User: An aspartate sits at the end of a greasy strand in my target, a 23S rRNA methyltransferase from Lactobacillales, or possibly one domain of it.

Target: MKNWLKEGIQPTVVLVDPPRKGLTESFIKASSQTGADRIAYISCNVATMARDIKLYQELGYELQKVQPVDLFPQIHHVECVALLVRAD

Starting minibinder: GSSGPVIVIDLKESSKLRSAAARDLRDAVLEFADAASKDEMTEDKARKLIKAVRNFRKVYGDDYYFPQ

Modelled complex:
């Protein structure tokens, strides 16, 4: 069992898996207003992901990790998972 | 922009997760977040998370917002 579950504290997490166009500004603002401690962002398009992360950073999140994953090597299908953490 | 698949997970009420797909997704997100926070290996956990999202979408569809 994970140690953070034993501590009785479970963070609120927003997980997004947007299309190649990424997220709208209104969604990014709304999701940040939930007060979520962490945002996990799954992306198939690094350009829109970078744009969206910049707005999350302006809203009080910091980028902690980006992990690329080659899901289907035979067709070069790569997605990235980013973890953002609320700084304040 | 057009809405894409969006999944929001509130971990404060784990007893309200009624399906294995939702529980698997929660576990995959937390495992990835924990490893990333500890600067541990994250590739397998990220792969598991992406697959858990795909399975979750089969059960719940493409647009799942919380808190809605």
């Amino acid at each position: 069992m994970k140690n953070w579950l034993k501590e009785g504290i479970q963070p609120t997490v927003v997980l997004v898996d947007p299309p190649r166009k990424g997220l709208t500004e209104s969604f990014i603002k709304a999701s940040s207003q939930t007060g979520a401690d962490r945002i996990a962002y799954i992306s198939c398009n690094v350009a829109t992901m970078a744009r969206d992360i910049k707005l999350y950073q302006e809203l009080g999140y910091e980028l902690q990790k980006v992990q690329p994953v080659d899901l289907f090597p035979q067709i070069h299908h790569v997605e990235c998972v980013a973890l953002l953490v609320r700084a304040d | 922009g057009s809405s894409g698949p969006v999944i929001v997970i509130d971990l404060k009420e784990s007893s309200k997760l009624r399906s294995a797909a939702a529980r698997d997704l929660r576990d995959a997100v937390l495992e990835f977040a924990d490893a990333a926070s500890k600067d541990e290996m994250t590739e397998d956990k990220a792969r598991k998370l992406i697959k858990a999202v795909r399975n979750f979408r089969k059960v719940y569809g493409d647009d799942y917002y919380f808190p809605q």

How do they fit together?

Reply: The binder's first strand pairs with the target strand carrying V13 and L15, while two binder helices cover a sheet that includes target I42, V69, V81 and L83. Binder R57 forms a salt bridge with that aspartate, D17. The structures and binding effects here, however plausible, are only predictions, not measurements.

User: Do the binder mutations A46T and I50L strengthen its hold?

Reply: No, predicted binding stays roughly where it was. L50 covers the same hydrophobic patch as isoleucine, target I42, V69, L71 and V81, and T46 adds a contact with V69. Binder V8, L11 and S37 lose contacts, perhaps offsetting that. The starting design remains the current lead.

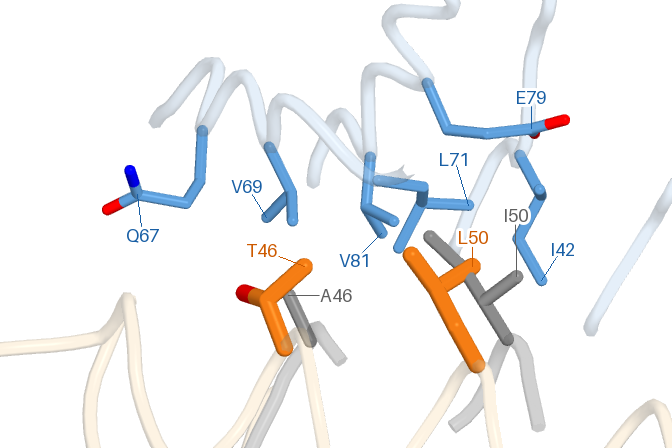
I50L and A46T near target I42, Q67, V69 and V81, with old side chains gray, new ones orange and target residues blue. Only one of the repeated predictions is pictured each time, with dashes for its possible hydrogen bonds; the description keeps to bonds found in a majority of the models.

User: I'm curious whether L25Y with F32L leaves the target bound more firmly.

Reply: No, less firmly in the model. Both sit in the first helix. Y25 only grazes target L15, which leucine rested against, and L32 trades target Q67 and V81 for L83. The original shapes probably fit better.

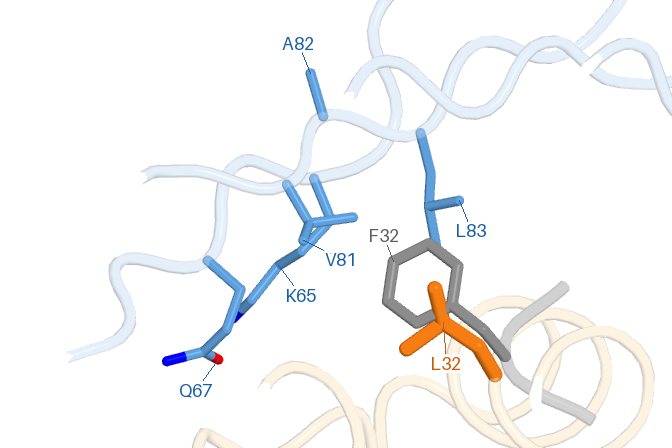
F32L near target Q67, V81 and L83.

User: Could you say whether the binder attaches better after F32W and A46K?

Reply: No, it is predicted to attach far less well, and no reliable bound arrangement emerges. F32 and A46 both lie against target Q67 and V81, so enlarging both may overcrowd one spot.

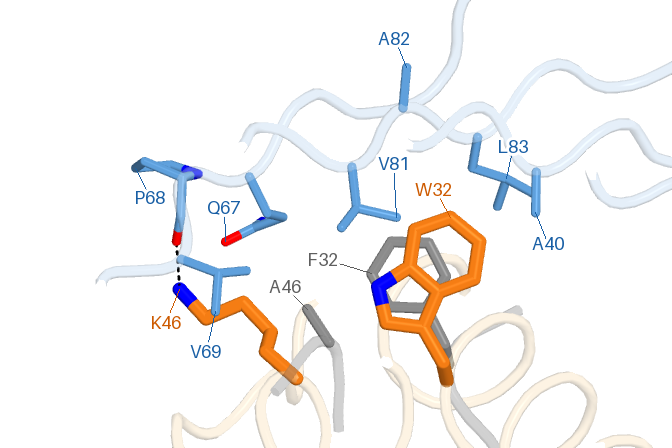
F32W and A46K near target Q67, V81 and L83.

User: Tell me whether I7V with A33V affects binding.

Reply: It seems to: predicted binding improves, making this the current lead. In the first helix, A33 touched only target L83, whereas V33 also reaches V13 and R38, plausibly filling spare room. On the strand, position 7 shifts its backbone hydrogen bond from target L15 to V16, and binder V53 gains contact with target L15. Either mutation could be responsible.

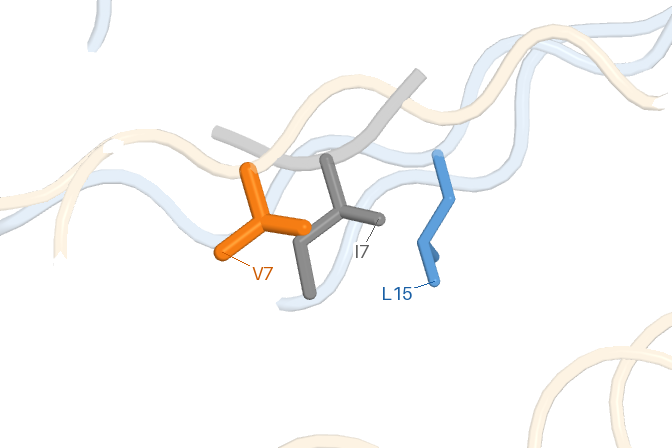
I7V beside target L15.

User: What's the verdict on E43A with K58R?

Reply: Neutral, with computed binding unchanged. Both are in the second helix. Position 43 hydrogen-bonds to target Q67 through its backbone, which alanine can do too, and position 58 has no lasting target contact either way.

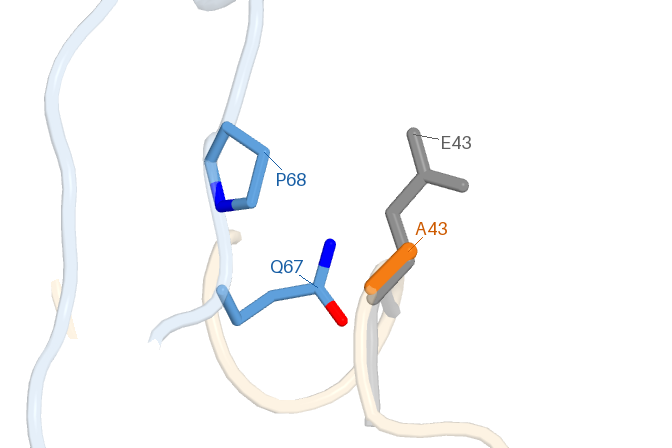
E43A near target Q67 and P68.

User: Does S37E with E43A strengthen the hold?

Reply: No, modelled binding is about level. E37, in the first helix, gives up serine's hydrogen bond to target Q64, and A43 now only skims target Q67. Binder M41 picks up target K65 and Q67, which may compensate.

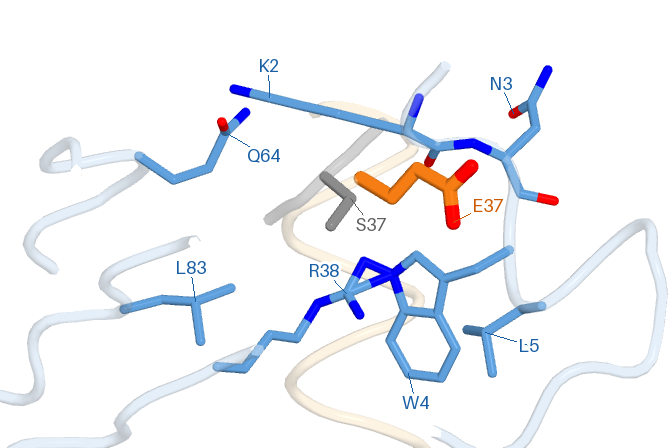
S37E near target R38, Q64 and L83.

User: Is the target bound more firmly with P5L and S37E?

Reply: No, just as firmly by prediction. L5 swaps proline's contact with target P19 for a backbone hydrogen bond to D17, and E37 trades target Q64 for a salt bridge with R38. Binder V6, I9 and L11 each lose a hydrophobic contact, possibly cancelling the gains.

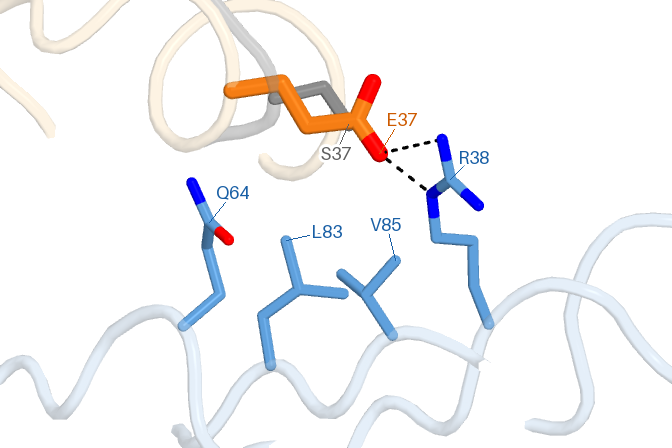
S37E near target R38, Q64, L83 and V85.

User: And does the binder attach better after P5L with P67L?

Reply: Yes, it is predicted to attach better, and this becomes the current lead. L5 again bonds to the backbone of target D17. Unlike proline, leucine has a backbone NH and suits a strand, which may extend the pairing. Binder L49 also gains target I42. Position 67, in the second strand, makes no sustained target contact before or after, but P5L brought no gain with its previous partner, so it cannot take sole credit.

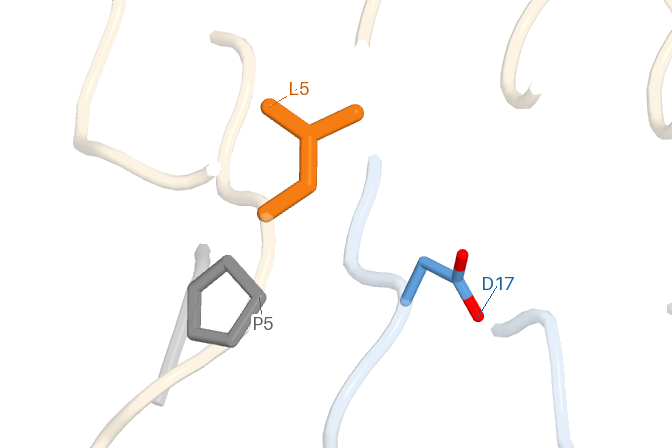
P5L beside target D17, with the old binder laid onto the new pose.

User: Tell me whether V29P with I50L changes binding.

Reply: It seems to: predicted binding weakens sharply. V29 rested on target V13, while P29 loses that and only brushes L15. L50 keeps its hydrophobic patch but drops target E79. Since I50L was tolerated in the first round, the likelier cause is proline disrupting the first helix.

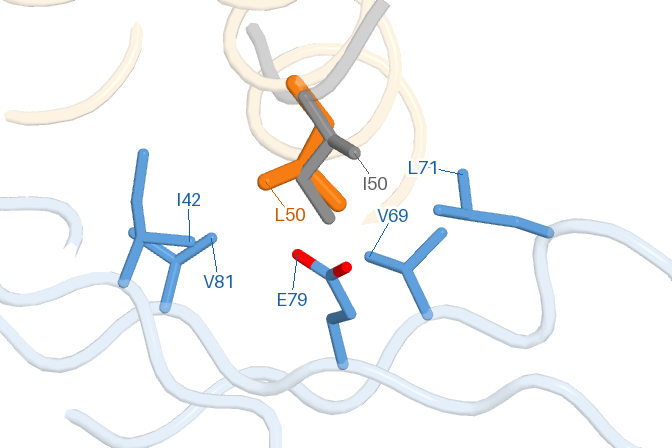
I50L near target I42, V69, L71, E79 and V81.

User: What's the verdict on L5N with R47K?

Reply: Unfavourable, with weaker predicted binding. N5 keeps the backbone bond to target D17. In the second helix, K47 still touches target V69 but loses arginine's hydrogen bond to the D70 backbone, and binder L49 leaves target I42. That lost bond could matter, as could asparagine's poorer fit to strands.

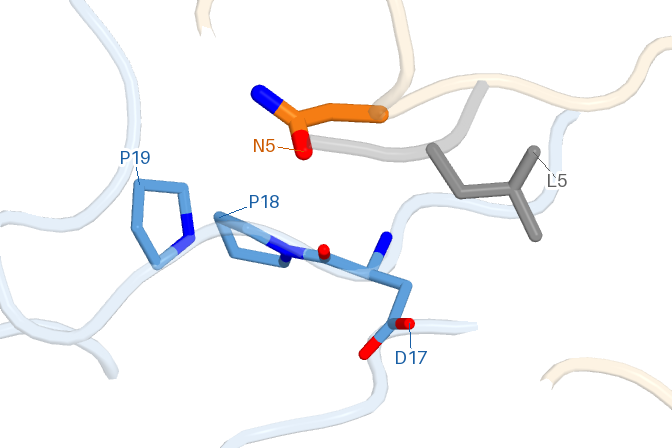
L5N beside target D17, P18 and P19.

User: Does L30W with A36Q strengthen the hold?

Reply: No, computed binding stays about the same. In the first helix, L30 hardly reached target V13, and W30 finds no stable partner. Q36 touches target K65 and L83 just as alanine did, so the extra bulk seems to buy little.

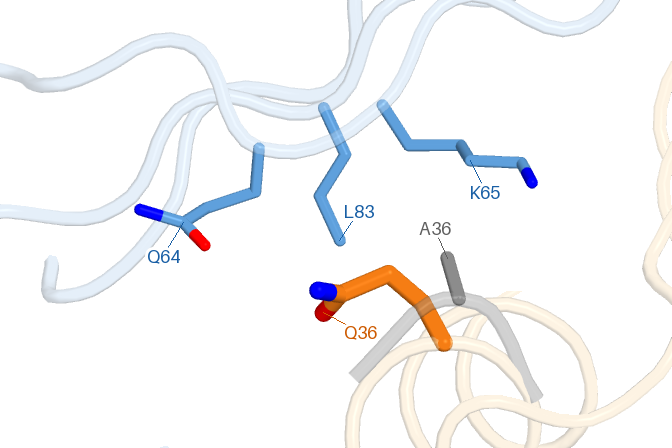
A36Q near target Q64, K65 and L83.

User: I'm curious whether L30V with R47K gives a firmer grip.

Reply: No, just as firm in the model. V30 now meets target W4, while K47 again keeps target V69 and loses the bond to D70. Losing that bond is apparently tolerable here. That casts some suspicion on L5N earlier, unless V30 is compensating.

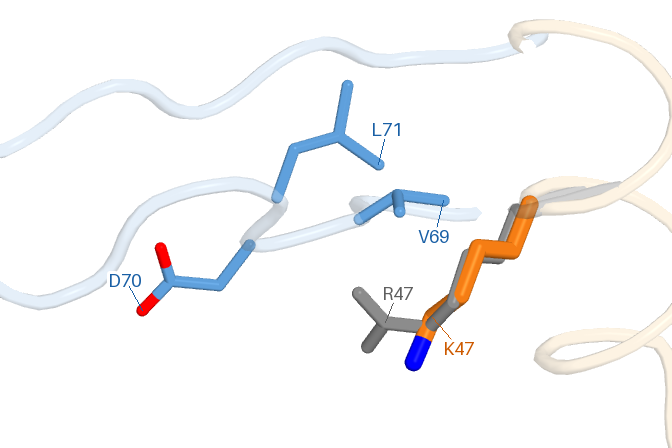
R47K near target V69, D70 and L71.

User: Could you say whether V29I with S37L makes it attach better?

Reply: No, the prediction is about as before. I29 adds target L15 to V13, and L37 settles against target R38 and L83, which serine only skimmed. But binder L25 loses target L15, and binder T42 loses target K65 and its hydrogen bond to Q67. Contacts seem to be redistributed.

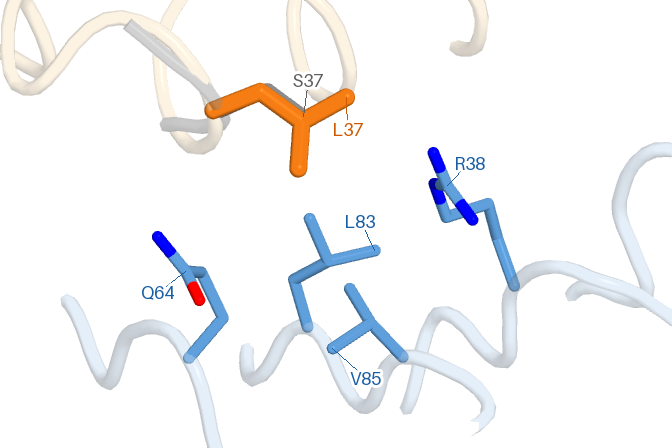
S37L near target R38, Q64, L83 and V85.

User: Tell me whether L25R with F32Y affects binding.

Reply: It seems to: modelled binding becomes far weaker. L25 lay against target L15 and F32 against V81, and neither replacement keeps a dependable contact. The binder shifts, breaking backbone bonds to target D17 and V13. A charge and a hydroxyl probably suit these greasy spots poorly, though their effects can't be separated.

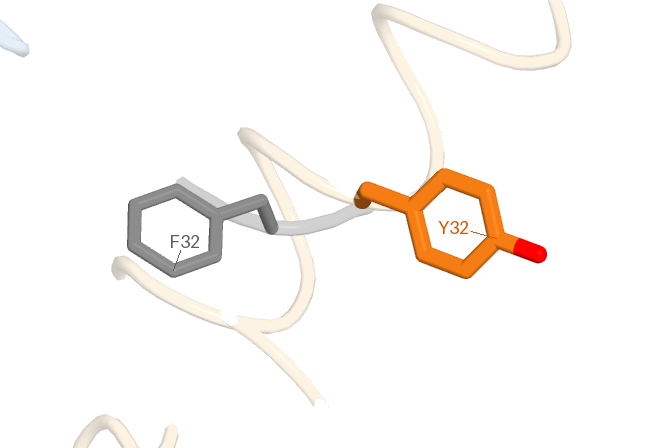
F32Y, with the old binder laid onto the new pose and no target residue close enough to draw.

User: What's the verdict on V33E with A46E?

Reply: Unfavourable: predicted binding drops. E33 forms a salt bridge with target R38 but abandons V13 and L83. E46 forms one with target K65 while staying against Q67 and V81, and binder T42 loses its hold on K65 and its bond to Q67. The new charge pairs apparently don't repay the lost contacts.

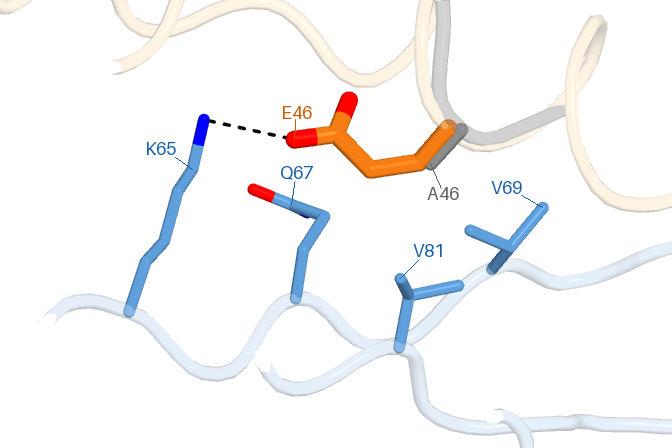
A46E near target K65, Q67, V69 and V81.

User: Does I9E with D10Q strengthen the hold?

Reply: No, binding is predicted to get weaker. Binder I9 made backbone hydrogen bonds with target T12 and V13. E9 touches target P11 and still hydrogen-bonds to T12, but that backbone pairing is gone. Position 10 is marginal before and after, so a frayed strand pairing is the likelier explanation.

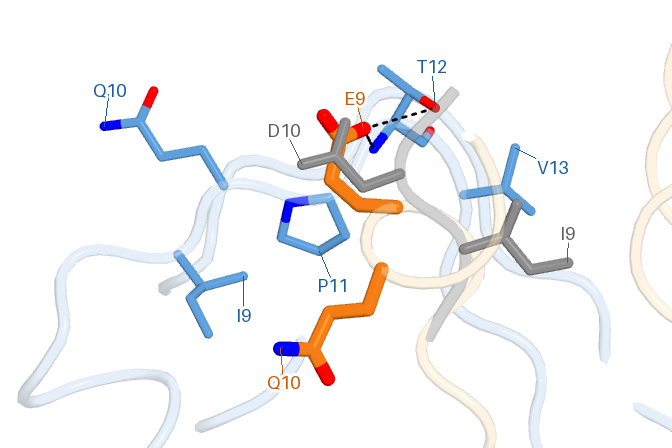
I9E and D10Q near target I9, P11, T12 and V13.

User: Do L49T and Y64M leave the target bound more firmly?

Reply: No, about as firmly in the model. T49, in the second helix, has only a faint touch on target I42, where leucine made proper contact. M64, in the second strand, keeps target W4 but loses M1. Neither lost contact looks essential.

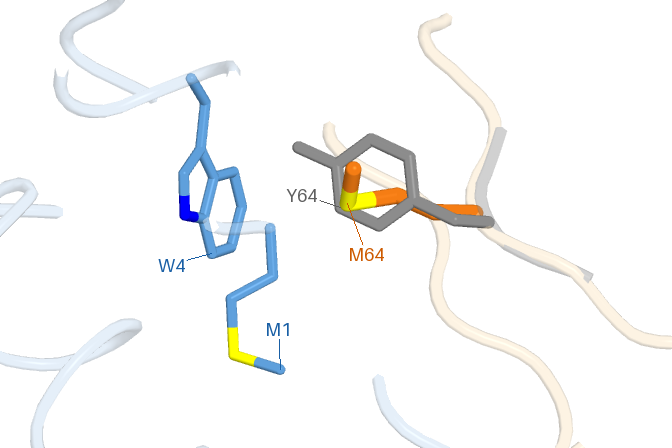
Y64M near target M1 and W4.

User: Does the binder attach better after G1Q and L5R?

Reply: No, it is expected to attach less well. Position 1 stays free of lasting target contact. R5 lies against target D17 but loses the backbone hydrogen bond, and binder L49 moves from target I42 to L15. An opposite charge seems a poor substitute for strand pairing.

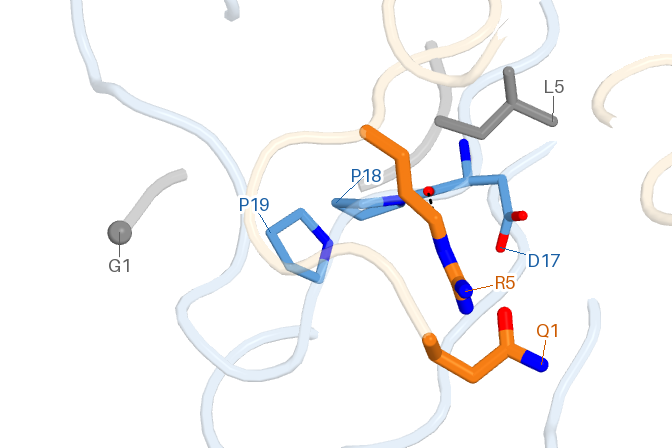
L5R and G1Q, with target D17, P18 and P19 drawn and the old binder laid onto the new pose.

User: Which design comes out best overall?

Reply: The one from round eight, carrying P5L, I7V, A33V and P67L. It is predicted to bind far better than the start, with a confidently modelled interface.

Final binder: GSSGLVVVIDLKESSKLRSAAARDLRDAVLEFVDAASKDEMTEDKARKLIKAVRNFRKVYGDDYYFLQ

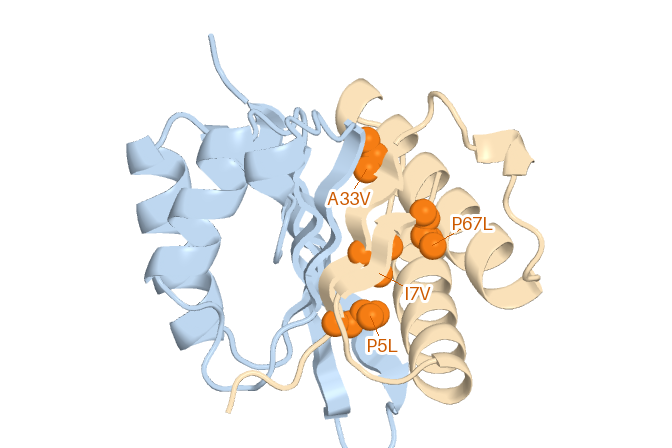
The whole final complex, with the target pale blue, the binder pale orange and side chains that differ from the start as orange spheres.

User: So what does this target want from a binder?

Reply: The predictions favor a well-paired strand backed by snug hydrophobic side chains, though every round changes two positions, so individual preferences are inferences. Binder L5, V7 and I9 are strand-friendly residues whose backbones bond to target D17, L15, and T12 and V13, respectively.

In the binder's first helix, they favor leucine at 25 against target L15, valine or isoleucine at 29 against V13, phenylalanine at 32 against V81, and valine at 33 among V13, R38 and L83. In the second, they favor a small residue at 46 and isoleucine or leucine at 50, over target I42, V69, L71 and V81. Binder T42 and R57 supply polar links to target Q67 and D17, while binder positions 30, 36, 37, 43 and 58 look tolerant.

They argue against proline in the first helix, extra bulk at 32 and 46 together, polar or charged replacements at 5, 9 and 25, and giving up hydrophobic contact to gain a salt bridge.